Scientist: What is the target?

Colleague: It is a Helicobacter pylori protein annotated as a beta-lactamase, possibly just one domain of it.

Scientist: The target sequence is: MAEPNPEELVDLGVKSIEAKDYIQAKKYFEKACDLKYGGGCGNLGVLYQKGEVVEKDLTKAAYFYSKACELKEGVGCKRLWSLYYYRYCSVR

The starting design, a 91-residue minibinder, is: DKTIELRGYRLEVEQMEENTLLVSFIVKAPLKKDPSKLIEVPAAIAITKKEDGGFIIKAFVEKENLSEETAEKIVDLGLELGKEVIKKLFQ

A model of the two together, with the target as the first chain:
Amino acid sequence: MAEPNPEELVDLGVKSIEAKDYIQAKKYFEKACDLKYGGGCGNLGVLYQKGEVVEKDLTKAAYFYSKACELKEGVGCKRLWSLYYYRYCSVR
Amino acid sequence: DKTIELRGYRLEVEQMEENTLLVSFIVKAPLKKDPSKLIEVPAAIAITKKEDGGFIIKAFVEKENLSEETAEKIVDLGLELGKEVIKKLFQ
């Protein structure tokens, strides 16, 4: 059997939201994000920011938006920069 | 998941993926519209271990209700706390 690609995983996550299966939606988005698909990461950010599906967690929202931004997913990147002040540094 | 105390802040630490710690804390900061009022603001630190043995520290705070100057100070604090977490947990 063919495994869903990351785009299909996000589509399944959205369908799960429409069916009010929020636990399943989160799982699909997590799998897509783990496969380095920015759309999965961005959707996780939205879930944590809104708090309607999972408990609201602004720190996790920021984290997942930043992952989406690193993966060049434009919506997540815009949300990160519009909603958060953000800096980073490297340590050897 | 665990809690660390540094500089009077309670840091909630959660493992994210194999290589990243997400650290959350609360800071009291002046409200943008009325700086005589302090509000409690959540802030985040993400610490990612690189393959070469180094780390990347990211710090975040929501812009809402904060002046740019205040938000800058909070994320600078986040970067400093992140360095201390690395020392405490990895060194």

Where does it sit?

Colleague: Against a helical face of the target, around Leu58 to Glu70, and along its strand from Tyr84 to Val91, which pairs with the binder's fifth strand. Every structure and binding effect we discuss is a computational prediction, with nothing measured. Each variant is compared with the baseline, the best design so far.

Scientist: Does the variant with leucines in place of the binder's Ser24, Ala44 and Lys58, plus glutamine in place of Glu72, enhance binding?

Colleague: No, it reduces predicted binding, and is set aside. Leu44, on the fourth strand, reaches the target's Tyr63, but the other mutations remove a hydrogen bond to its Thr59 and salt bridges to its Glu70 and Arg87. The added packing may not repay those losses, though no single mutation can be blamed.

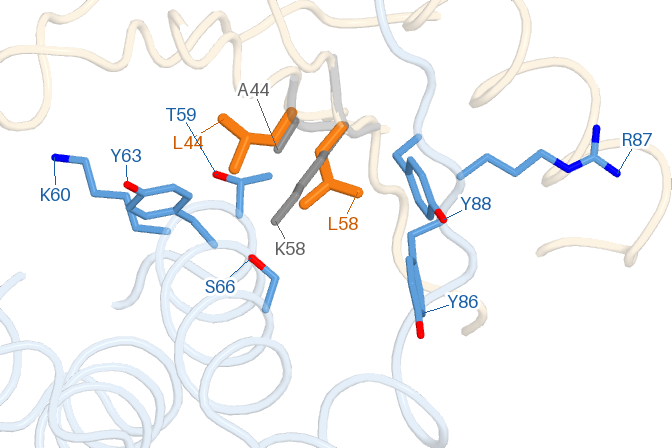
Leucines in place of Lys58 and Ala44 near the target's Thr59, Tyr63 and Tyr88, with old side chains gray, new ones orange and target residues blue. Only one of the repeated predictions is pictured each time, with dashes for its possible hydrogen bonds; a bond that most other predictions lack is treated as absent in the text.

Scientist: In which direction does phenylalanine in place of Glu62 push binding?

Colleague: Upward, in the prediction, so this becomes the baseline. The glutamate, at the end of the pairing strand, lies against the target's Leu58 and Tyr84. Phenylalanine keeps both contacts and adds its Leu83. That greasy patch probably prefers a nonpolar neighbour to a charge that must shed water.

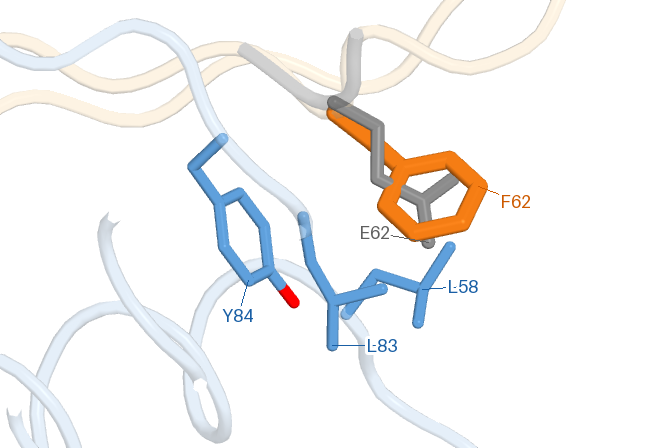
Phenylalanine in place of Glu62, with the target's Leu58, Leu83 and Tyr84.

Scientist: How would you characterise the impact of valine in place of Pro42 on the bound state?

Colleague: The modelled bound state is essentially unaltered, so proline stays. It rests on the target's Leu58 from the fourth strand, whereas valine only grazes Thr59. Elsewhere, the binder's Ser24 loses its hydrogen bond and its Glu17 gains one, so the changes may offset each other.

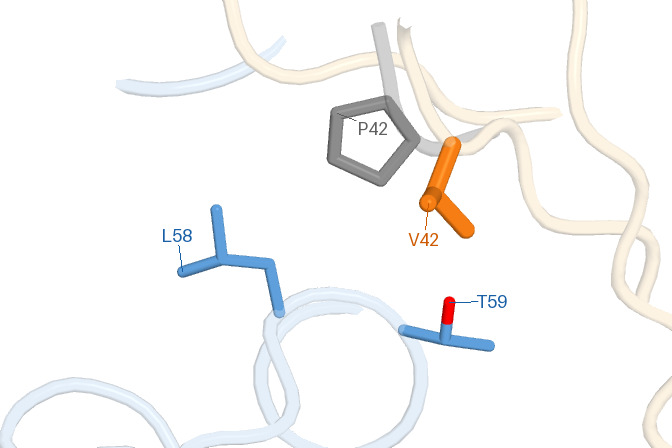
Valine in place of Pro42, with the target's Leu58 and Thr59.

Scientist: What consequence do leucines in place of Phe55 and Phe62, glutamate in place of Val75 and asparagine in place of Asp76 have?

Colleague: Predicted binding becomes much weaker, and none is kept. Leu55 preserves the strand pairing, but Leu62 no longer reaches the target's Leu83. On the binder's helix, Asn76 trades a salt bridge with the target's Arg87 for a hydrogen bond. Glu75 gains a backbone hydrogen bond but puts a charge against the target's Tyr85, which may be costly. Their separate shares are unknown.

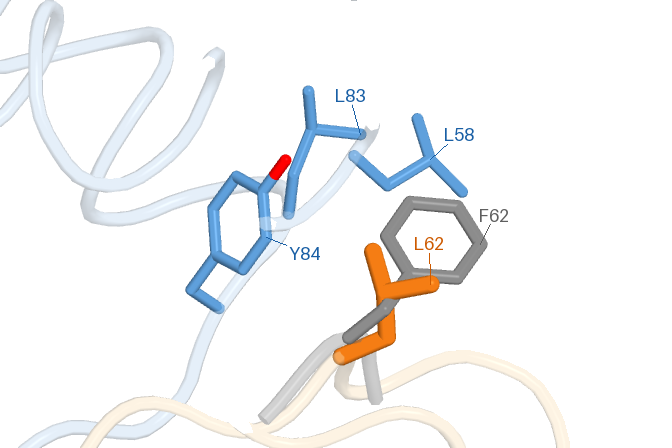
Leucine in place of Phe62, with the target's Leu58, Leu83 and Tyr84.

Scientist: Does valine in place of Ile56 improve binding, or is it a liability?

Colleague: Neither; it's predicted to be neutral, and isoleucine stays. Although on the pairing strand, either side chain merely brushes the target around Cys89 and Ser90, so losing one carbon probably forfeits little.

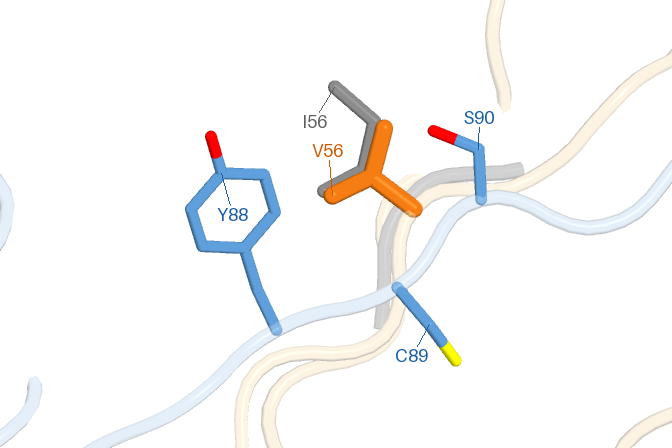
Valine in place of Ile56, with the target's Tyr88, Cys89 and Ser90.

Scientist: Does methionine in place of Leu79 enhance binding?

Colleague: No, computed binding is about the same, so leucine remains. From the helix, both lie against the target's Arg87 and Tyr88. The longer methionine also reaches its Cys89, but the binder's Ile57 loses that contact, which looks like an even exchange.

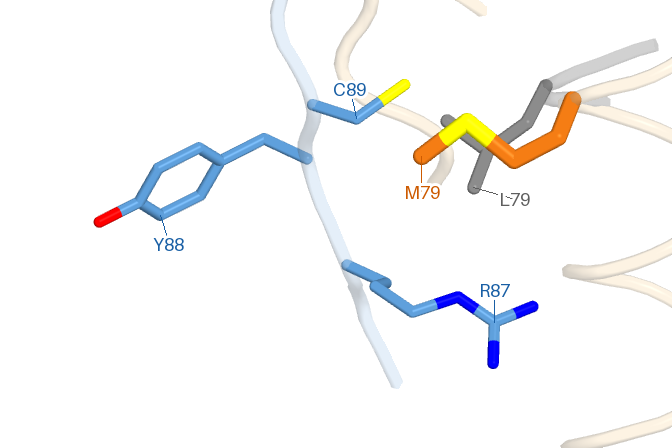
Methionine in place of Leu79, with the target's Arg87, Tyr88 and Cys89.

Scientist: Which way does methionine in place of Ala59 push binding?

Colleague: Nowhere; the prediction stays put, as does the baseline. This mid-strand residue hydrogen-bonds to the target's Arg87 backbone to backbone, which either amino acid can do. Methionine adds no contact, and the binder's Leu79 loses its hold on the target's Arg87 and Tyr88 at no evident cost.

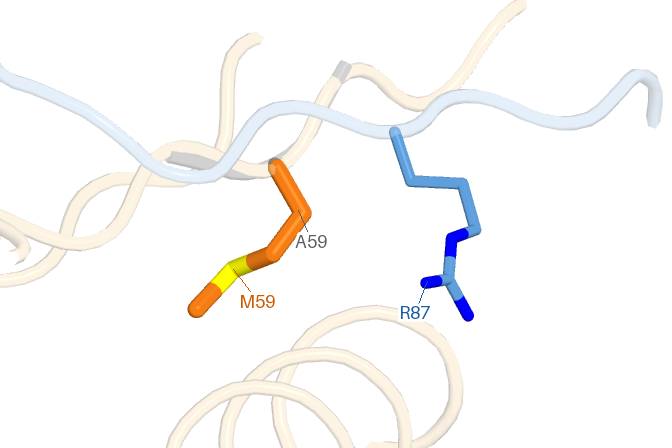
Methionine in place of Ala59, with the target's Arg87.

Scientist: How does isoleucine in place of Lys58 affect the bound state?

Colleague: It is much the same in the model, and lysine is retained. Isoleucine still leans on the target's Tyr88 but gives up the salt bridge to its Glu70, while the binder's Val75 picks up the target's Tyr86. That bridge seems dispensable, perhaps because water competes for both charges.

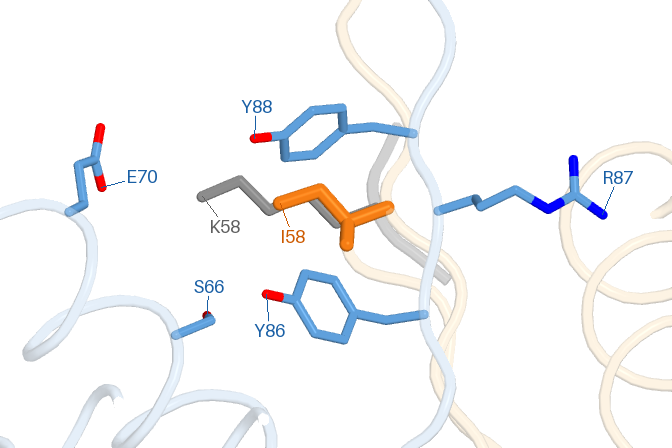
Isoleucine in place of Lys58, with the target's Glu70, Tyr86 and Tyr88.

Scientist: What follows from isoleucine in place of Val13, proline in place of Phe62, glutamine in place of Ala71 and glutamate in place of Lys88?

Colleague: Predicted binding becomes stronger, and all four enter the baseline. The contacts don't explain it well. Positions 13 and 88 make no lasting contact before or after, Gln71 lies on the target's Tyr85 as alanine does, and Pro62 keeps only its Tyr84. The binder's Val61 does gain packing on that Tyr85. Proline might stiffen the strand's end, but no mutation can be singled out.

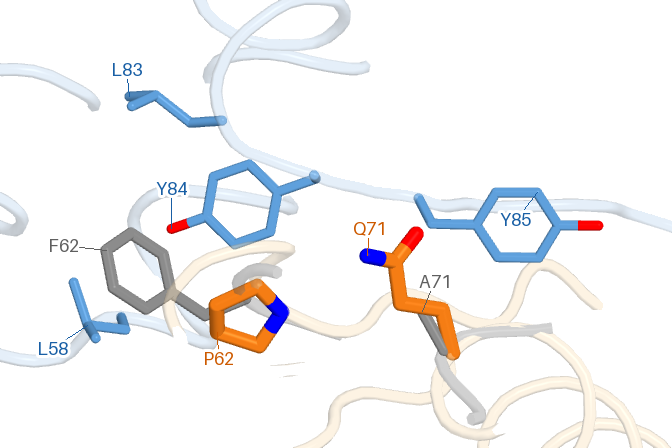
Proline in place of Phe62 and glutamine in place of Ala71, with the target's Leu58, Leu83, Tyr84 and Tyr85.

Scientist: Is asparagine in place of Val61 an improvement or a liability?

Colleague: It's a predicted liability, so valine stays. The backbone hydrogen bond to the target's Tyr85 survives, but the side-chain packing on it goes. Valine is nonpolar, and its branching near the backbone favors strands. Asparagine offers neither property, which probably accounts for the drop.

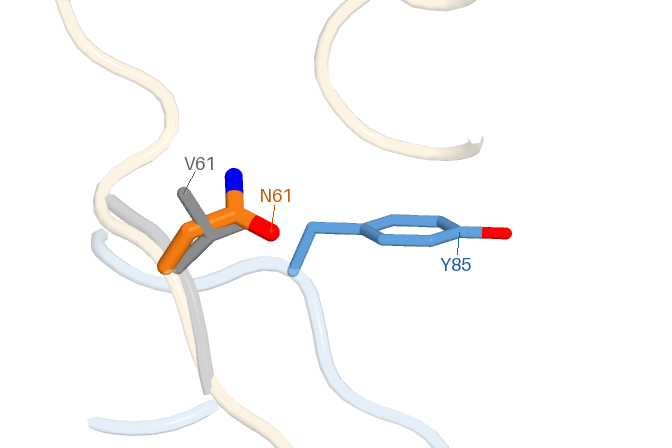
Asparagine in place of Val61, with the target's Tyr85.

Scientist: On this baseline, does valine in place of Ile56 enhance binding?

Colleague: No, predicted binding is again unaltered, and the mutation is dropped. Both residues only skim the target's Cys89 and Ser90, and valine's faint touch on its Tyr88 apparently adds little.

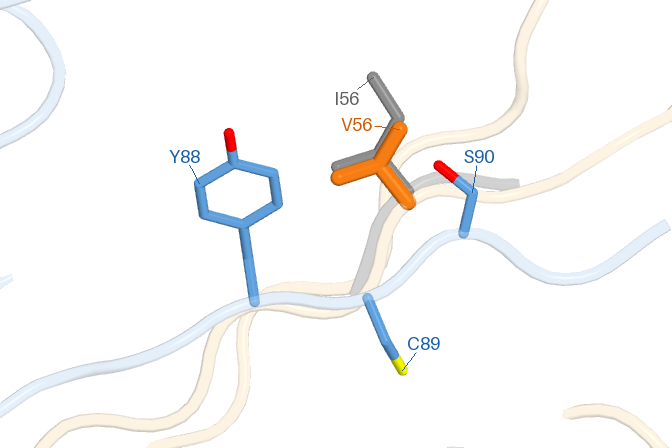
Valine in place of Ile56, beside the target's Tyr88, Cys89 and Ser90.

Scientist: In which direction does tyrosine in place of Phe55 push binding?

Colleague: Neither way, by the prediction, so phenylalanine remains. At this end of the pairing strand, tyrosine loses the packing on the target's Val91 but keeps the backbone hydrogen bond to it.

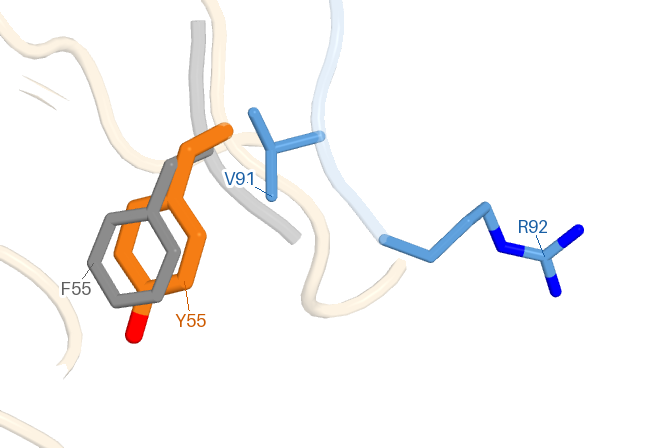
Tyrosine in place of Phe55, with the target's Val91 and Arg92.

Scientist: And the impact of histidine in place of Phe55 on the bound state?

Colleague: The computed bound state is about as stable, and the baseline stands. This smaller, more polar ring also keeps only the backbone bond to the target's Val91. The position seems to contribute mainly through its backbone.

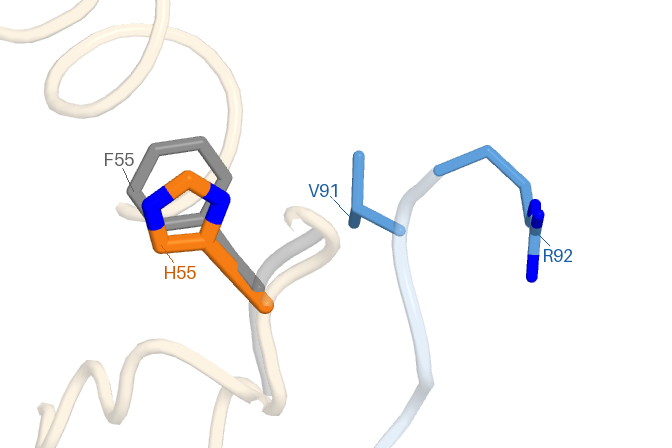
Histidine in place of Phe55, with the target's Val91 and Arg92.

Scientist: What consequence do isoleucine in place of Glu14, valine in place of Leu22, arginine in place of Ile56 and aspartate in place of Phe60 have?

Colleague: Modelled binding becomes far weaker, and the variant is discarded. Phe60 nestles among the target's Ala62, Ser66, Leu80 and Tyr86, while aspartate reaches only Tyr86. Ile14 loses the salt bridge to the target's Lys60, and Val22 falls short of its Lys60 and Tyr63. Arg56 gains its Tyr88. Swapping an enclosed ring for a small charge is a likely cause, but these mutations come together.

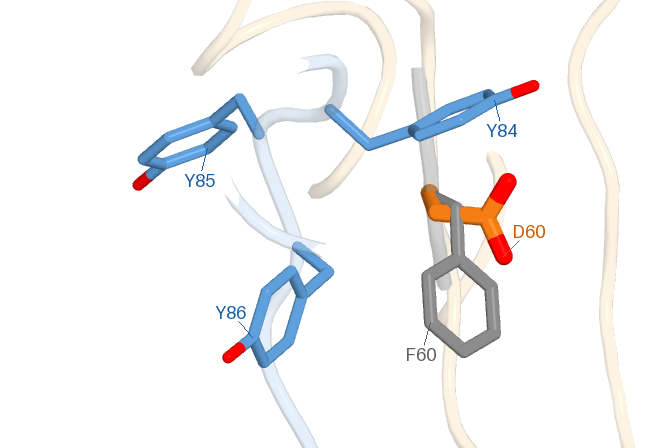
Aspartate in place of Phe60, with the old binder laid onto the new pose and the target's Tyr84, Tyr85 and Tyr86.

Scientist: Do methionine in place of Leu22, valine in place of Lys63, serine in place of Asp76 and arginine in place of Ile86 improve binding, or are they a liability?

Colleague: Together they're a predicted liability, and none is carried forward. Met22 adds contact with the target's Thr59, and position 86 remains peripheral. Val63, in the loop after the pairing strand, keeps its packing but loses lysine's hydrogen bond to the backbone of the target's Trp81. Ser76 loses the salt bridge to its Arg87. Either polar loss could contribute.

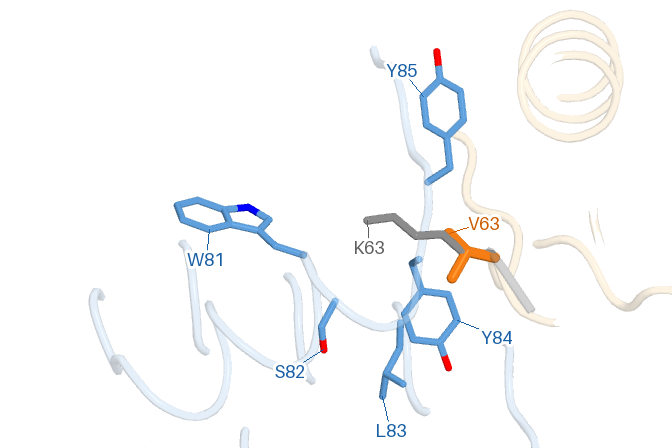
Valine in place of Lys63, with the target's Trp81, Leu83, Tyr84 and Tyr85.

Scientist: Does glutamine in place of Ala46 enhance binding?

Colleague: No, predicted binding hardly moves, so it isn't adopted. From the fourth strand, alanine scarcely reaches the target's Tyr63, while glutamine settles against it. Confining a flexible, polar side chain may cost as much as the contact earns.

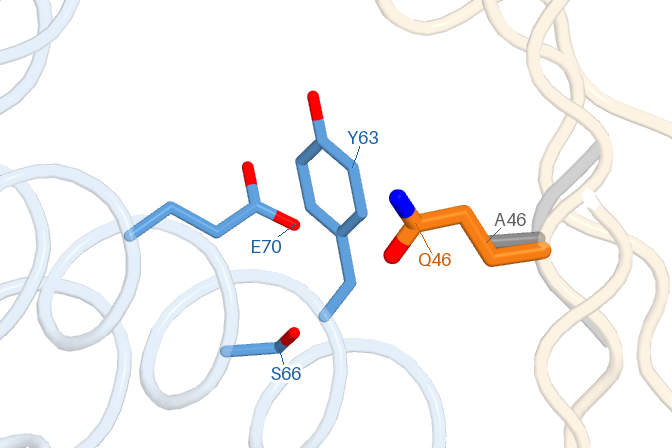
Glutamine in place of Ala46, with the target's Tyr63, Ser66 and Glu70.

Scientist: In which direction does valine in place of Ala46 push binding?

Colleague: Upward, as computed, and it joins the baseline. Valine also turns alanine's faint touch into packing on the target's Tyr63, and the binder's Glu17 gains a hydrogen bond to that tyrosine. Unlike glutamine, valine is compact and nonpolar, so it probably covers the ring at less cost.

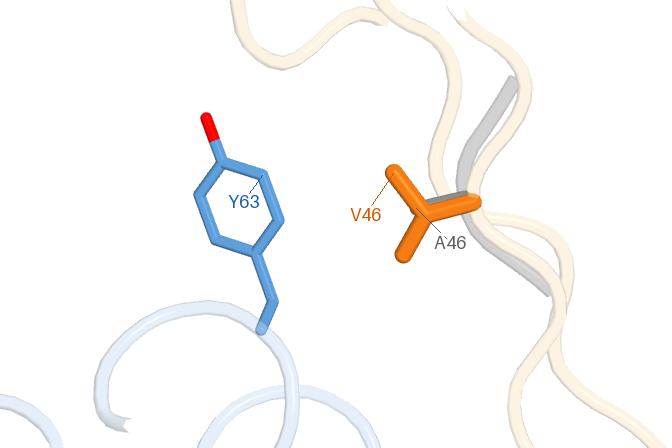
Valine in place of Ala46, with the target's Tyr63.

Scientist: Which design is best overall?

Colleague: That one, carrying Ile13, Val46, Pro62, Gln71 and Glu88. It is predicted to bind far better than the start, with a confidently modelled interface.

Its sequence is: DKTIELRGYRLEIEQMEENTLLVSFIVKAPLKKDPSKLIEVPAAIVITKKEDGGFIIKAFVPKENLSEETQEKIVDLGLELGKEVIKELFQ

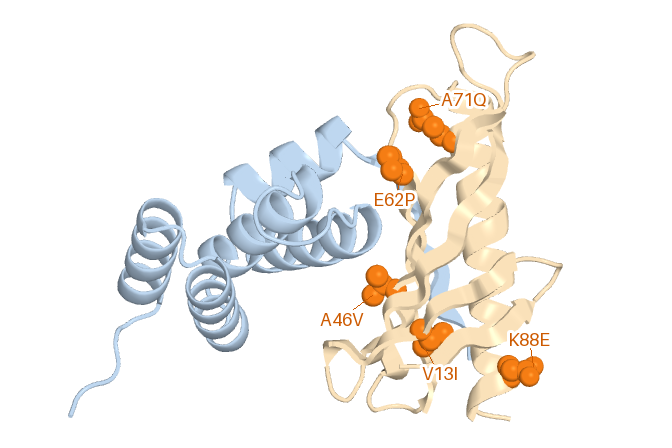
The whole final complex, with the target pale blue, the binder pale orange and side chains that differ from the start as orange spheres.

Scientist: So what does this target want from a binder?

Colleague: The predictions favor a strand paired with the target's own through binder positions 55, 57, 59 and 61, with nonpolar side chains alongside. That means valine at 61 against the target's Tyr85, valine at 46 against its Tyr63, and phenylalanine or proline at 62 beside its Tyr84. Positions 55, 56, 59 and 79 tolerate the single mutations tried, and the binder's Lys58 salt bridge appears optional.

Less certainly, since the evidence comes from combined mutations, they favor keeping the binder's Phe60 in its pocket, Asp76 paired with the target's Arg87, Glu14 with its Lys60, and the hydrogen bonds from the binder's Ser24 and Lys63. They argue against asparagine at 61, probably against charges at 60 and 75, and against giving up several polar contacts at once.